# Tuning a minibinder against ribosomal protein bL21

The target is large ribosomal subunit protein bL21.

Target sequence: MYAVFQSGGKQHRVSEGQVVRLEKLEKATGETVEFDSVLMVVNGEDVKIGAPVVTGAKVVAEVVAQGRGDKIKIVKFRRRKHSRKQQGHRQWFTEVKITGIQA

Starting binder sequence: DEYREYISTLLTILAYYIEYLRENRLRIRDDPYYQMLKELYRNYKEDPEAYSFPVEIQGETMTASEVIEELFRKAERLEQ

In silico complex, binder last:
Amino acid sequence: MYAVFQSGGKQHRVSEGQVVRLEKLEKATGETVEFDSVLMVVNGEDVKIGAPVVTGAKVVAEVVAQGRGDKIKIVKFRRRKHSRKQQGHRQWFTEVKITGIQA
Amino acid sequence: DEYREYISTLLTILAYYIEYLRENRLRIRDDPYYQMLKELYRNYKEDPEAYSFPVEIQGETMTASEVIEELFRKAERLEQ
Repeated sequence: MYAVFQSGGKQHRVSEGQVVRLEKLEKATGETVEFDSVLMVVNGEDVKIGAPVVTGAKVVAEVVAQGRGDKIKIVKFRRRKHSRKQQGHRQWFTEVKITGIQA
Repeated sequence: DEYREYISTLLTILAYYIEYLRENRLRIRDDPYYQMLKELYRNYKEDPEAYSFPVEIQGETMTASEVIEELFRKAERLEQ
């Protein structure tokens, strides 16, 4: 069983027990969060598709970490990715563990 | 702009639906979702410039027109 939900303008395909990294949420570690912008739920052959969201569906998760985009060591100064000046990509993120999918 | 957000969301849903069919080796049937894709394709062909705006689908930024074309081709292959 898996669901597709939207958080922070991005879509995430998740199953129960999965840890995913999301755009920062204003939640403490250990808090439960619920996501109701569920676009699709697949349970075996049973597929529910939103119009645009699946009514009554939610993804339940627990915050397991707050963090910042990471300290990737920059040893290749000629990488094309950095020619764009990237940015503010050392952004805060929230990791959550998916504890349930309710449809 | 609400229309662009609506189209972006609809294309996202259709992309994941087609991915689901393909992953499970299912054919696409003439269901409401395929009907919506066919209508989008028709509208796009009638006014292509209305669909040249960017959308982010599955981590990639493309124009709505590019996504419509890609999804329509994939859906046609799933009819067989």

All structures and binding outcomes described here are computed rather than measured.

## 1. T to I at position 12

Predicted binding strength for the mutant with T to I at position 12 is higher than for the starting design, so it becomes the incumbent, the best design so far. In the binder's first helix, both T12 and I12 rest against target Q11. Binder E56 also gains a backbone hydrogen bond to Q11, so the benefit may be partly indirect.

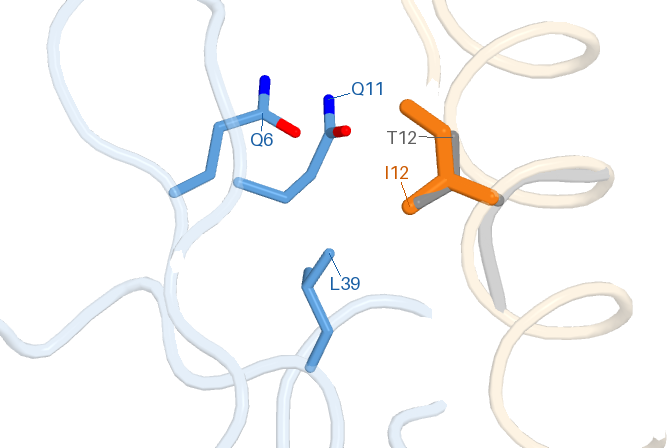
T to I at binder position 12 beside target Q6, Q11 and L39, with the old side chain gray, the new one orange and target residues blue. Only one of the repeated predictions is pictured each time, with dashes for its possible hydrogen bonds; the discussion ignores those that don't recur across predictions.

## 2. I to Y at position 12

After I to Y at position 12, modelled binding deteriorates sharply, and I12 stays. Isoleucine fits against target Q11, whereas the tyrosine mutant cannot be placed on the target with confidence. The ring is probably too bulky for this spot.

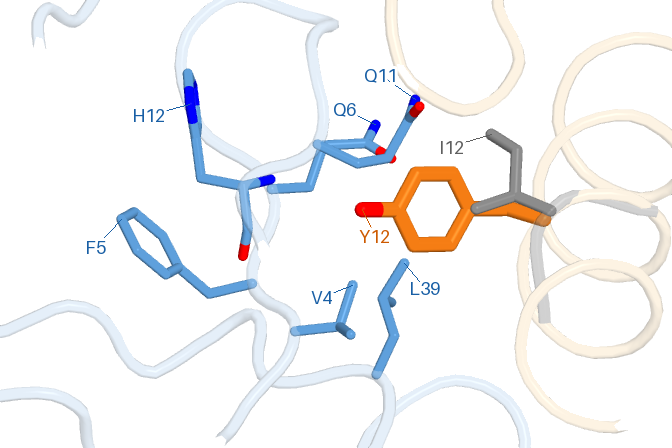
I to Y at binder position 12, overlaid on the earlier design's pose, with target V4, F5, Q6, Q11, H12 and L39.

## 3. Y to H at position 16

The binder bearing Y to H at position 16 is expected to stick far worse than the incumbent. Binder Y16, one helical turn beyond position 12, lies against target V4 and Q11. Histidine yields no reliable binding geometry, perhaps because its smaller, more polar ring covers this surface poorly.

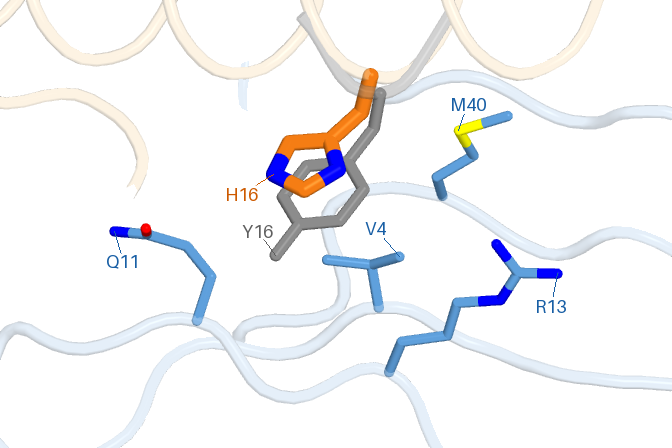
Y to H at binder position 16, with target V4, Q11, R13 and M40.

## 4. I to T at position 13

I to T at position 13 favors binding in the prediction and is carried forward. Binder I13 touches target P52, while T13 contacts target L39 and G50 and hydrogen-bonds to the P52 backbone. Binder Y6, T9 and L10 now settle against P52 too, although binder E56 loses contact with target K10. A shorter side chain with a hydroxyl plausibly lets the helix nestle against this target loop while satisfying its backbone.

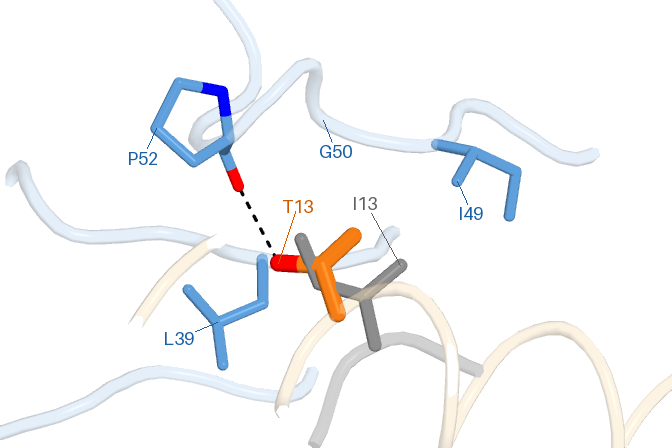
I to T at binder position 13, with target L39, I49, G50 and P52.

## 5. Y to Q at position 16

Computed binding strength with Y to Q at position 16 is much lower than for the incumbent. Binder Y16 now spans target V4, Q11 and M40. Glutamine reaches V4 and M40 but not Q11, and binder Y33 loses contact with target G50. A flexible amide seems a poor substitute for a broad ring.

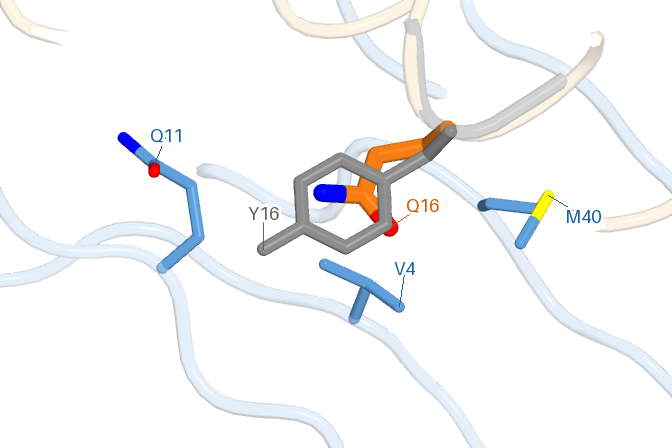
Y to Q at binder position 16, with target V4, Q11 and M40.

## 6. Y to V at position 20

Predicted binding deteriorates greatly after Y to V at position 20. Binder Y20, further along the first helix, covers the hydrophobic target residues M40, V42 and V47. Valine touches the same residues, and the only contact lost is between binder Y33 and target G50. The contacts explain little here, though valine presumably buries less surface.

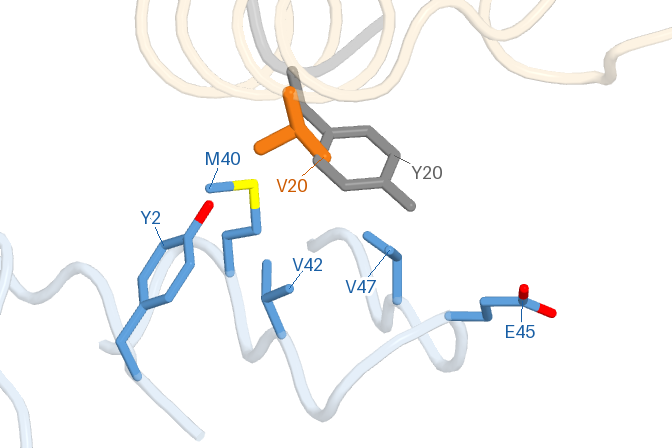
Y to V at binder position 20, with target Y2, M40, V42, E45 and V47.

## 7. Y to N at position 16

With Y to N at position 16, the binder is modelled to hold the target far less well than the incumbent does. Tyrosine sits firmly on target V4, Q11 and M40, but asparagine only grazes V4, L39 and M40. Binder Y33 again leaves target G50. Asparagine appears too short and polar to fill the space.

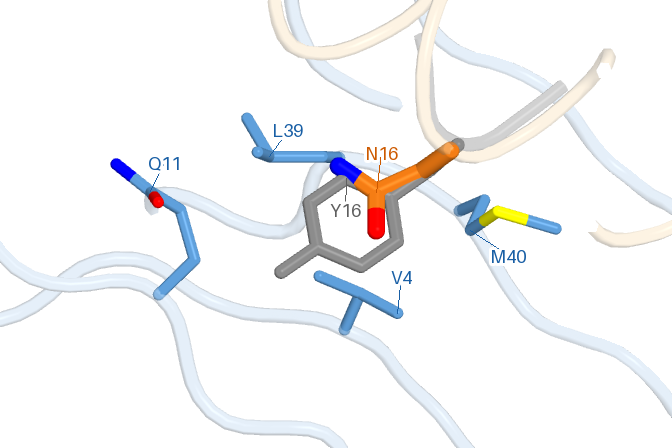
Y to N at binder position 16, with target V4, Q11, L39 and M40.

## 8. Y to R at position 16

Y to R at position 16 is predicted to disfavor binding strongly, so Y16 remains. Tyrosine's packing on target V4, Q11 and M40 gives way to a complex with no dependable arrangement. Arginine has ample length, so taken with histidine, glutamine and asparagine, it suggests that the site needs a broad, largely nonpolar face.

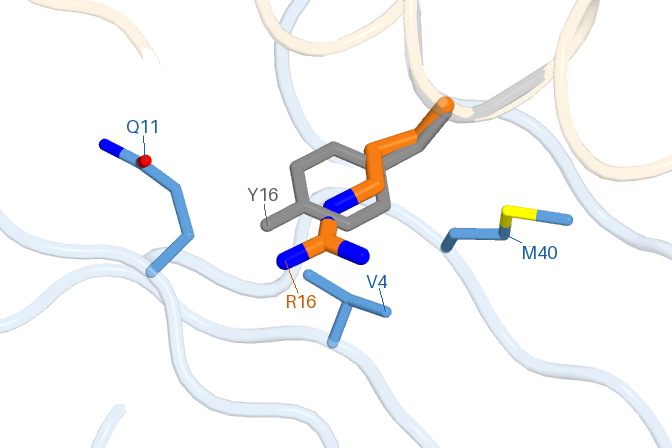
Y to R at binder position 16, with target V4, Q11 and M40.

## 9. T to A at position 13

Expected binding strength for T to A at position 13 falls below the incumbent's. Alanine keeps the contact with target G50 but gives up target L39 and the hydrogen bond to the P52 backbone. Binder L10 and M36 gain contacts with target A51, while binder Y33 loses G50. Since threonine outperforms both isoleucine and alanine, its hydroxyl and intermediate size probably matter more than smallness alone.

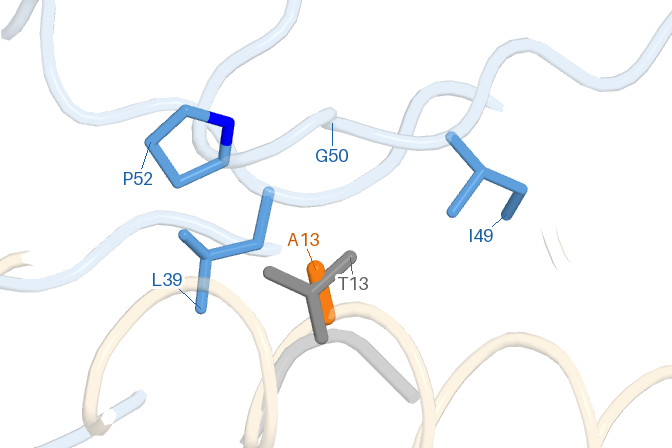
T to A at binder position 13, with target L39, I49, G50 and P52.

## 10. Y to R at position 20

Following Y to R at position 20, computed binding deteriorates severely. Of the target patch under tyrosine, M40, V42 and V47, arginine retains only V47, and binder Y33 slips from target G50. A slender, charged side chain is likely a poor cover for this greasy surface.

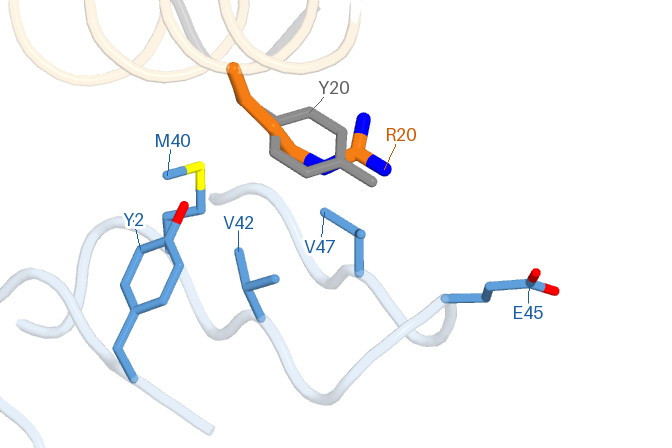
Y to R at binder position 20, with target Y2, M40, V42, E45 and V47.

## 11. T to E at position 9

The binder carrying T to E at position 9 is predicted to stick much worse than the incumbent. Both residues touch target P52 from the first helix, but with glutamate, binder L10 loses P52 and binder T13 loses target L39. The longer, charged side chain may disturb how the helix sits against the loop.

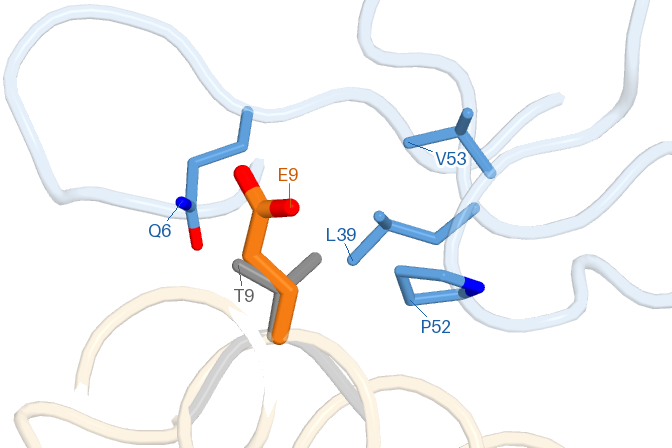
T to E at binder position 9, with target Q6, L39, P52 and V53.

## 12. Y to Q at position 33

Y to Q at position 33 favors modelled binding, and this mutant becomes the incumbent. In the binder's second helix, Y33 contacts target I49 and G50 and hydrogen-bonds to the I49 backbone. Q33 keeps only the packing against I49, so the contacts do not account for the gain. The result also cautions against blaming earlier setbacks on the lost contact between Y33 and G50.

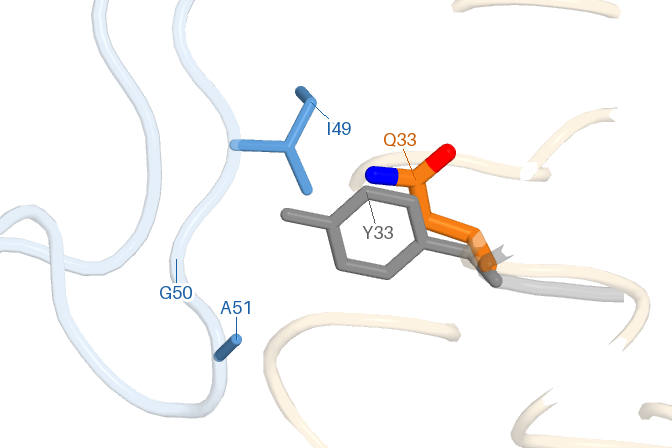
Y to Q at binder position 33, with target I49, G50 and A51.

## 13. S to A at position 65

Predicted binding strength with S to A at position 65 is about level with the incumbent's, and S65 is retained. This position lies in the binder's third helix, where neither residue makes lasting contact with the target, which fits the lack of effect.

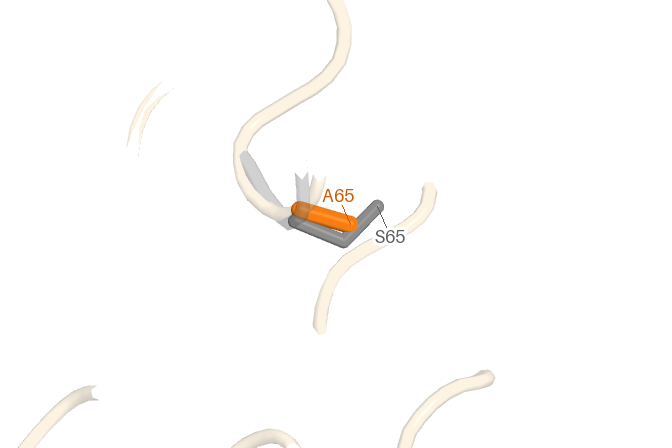
S to A at binder position 65, with no target residue near enough to be drawn.

## 14. Y to E at position 20

After Y to E at position 20, expected binding deteriorates steeply, and Y20 stays. Glutamate forms a hydrogen bond to target Y2 and a salt bridge with target R13, and still touches target M40 and V42, but loses V47. The polar gains evidently do not compensate. Together with valine and arginine, this points to a need for both bulk and hydrophobic surface.

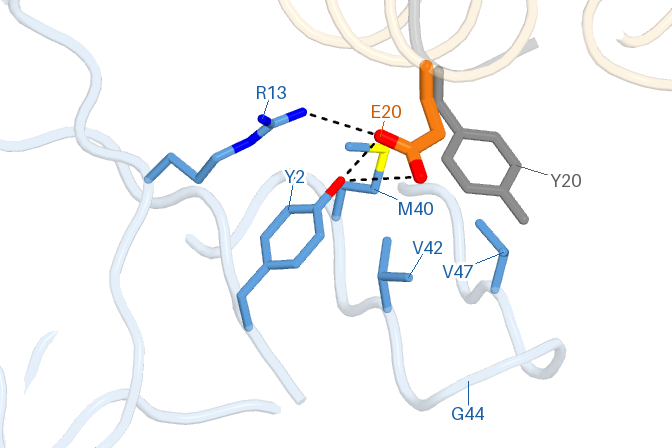
Y to E at binder position 20, with target Y2, R13, M40, V42, G44 and V47.

## 15. L to M at position 10

The binder bearing L to M at position 10 is computed to stick about as well as the incumbent, which keeps L10. Leucine touches target P52, and methionine reaches target A51 as well. Either hydrophobic side chain seems adequate, and the added contact brings no clear benefit.

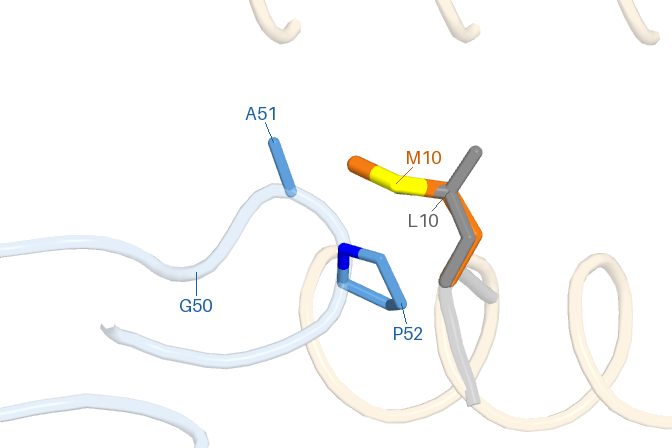
L to M at binder position 10, with target G50, A51 and P52.

## 16. I to S at position 12

I to S at position 12 favors predicted binding and is kept. Binder I12 lies against target Q11 and L39, whereas serine gives up L39 and adds a hydrogen bond to Q11. Elsewhere, binder T9 gains a hydrogen bond to target Q6, binder Q33 gains one to the target I49 backbone, and binder T13 packs against target P52.

Serine's small size may let the helix seat more closely, consistent with tyrosine's poor showing here. Yet the original threonine, which has a hydroxyl but only packs against Q11, trails isoleucine, so neither size nor polarity gives a simple rule. The surrounding sequence has also changed since that comparison.

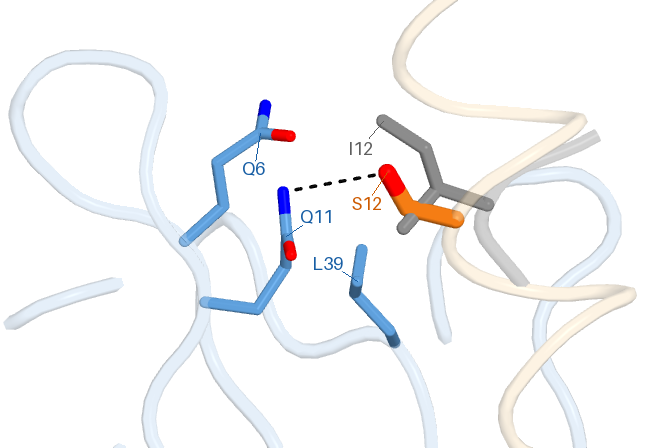
I to S at binder position 12, with target Q6, Q11 and L39.

## What the target wants from a binder

The best design overall differs from the start by T to S at position 12, I to T at position 13 and Y to Q at position 33. It is predicted to bind far better than the starting design, through a confidently modelled interface.

Final binder sequence: DEYREYISTLLSTLAYYIEYLRENRLRIRDDPQYQMLKELYRNYKEDPEAYSFPVEIQGETMTASEVIEELFRKAERLEQ

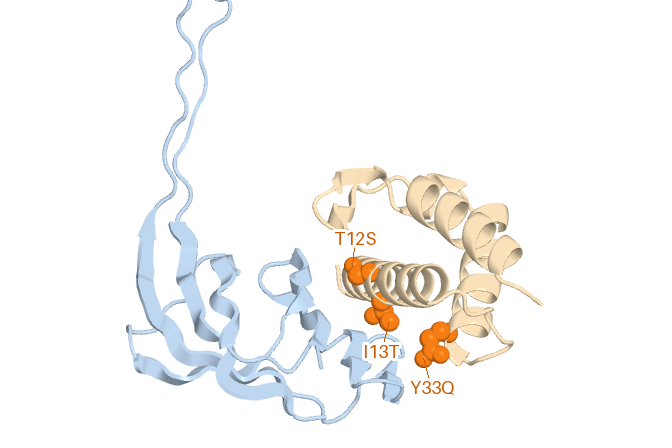
The whole final complex, with the target pale blue, the binder pale orange and side chains that differ from the start as orange spheres.

The predictions favor a first helix with large aromatic side chains at positions 16 and 20. Binder Y16 covers target V4, Q11 and M40, and binder Y20 covers target M40, V42 and V47. Every replacement tried at either position fares far worse, although neither phenylalanine nor tryptophan is tested.

Earlier in that helix, they favor small hydroxyl-bearing residues that form hydrogen bonds: binder T9 to target Q6, S12 to target Q11, and T13 to the backbone of target P52. Position 10 accepts leucine or methionine against P52. In the second helix, glutamine is preferred to tyrosine at position 33, and in the final model it bonds to the backbone of target I49 and G50.

Supporting contacts, untested by mutation, come from binder Y6 on target P52, Y17 on target I49, M36 on target A51, and binder E56 and Q58 through backbone hydrogen bonds to target Q11.

The predictions argue against a bulky ring at position 12, glutamate at position 9, alanine or isoleucine at position 13, and trading either anchoring tyrosine for a small, polar or charged residue, even when the exchange creates a salt bridge.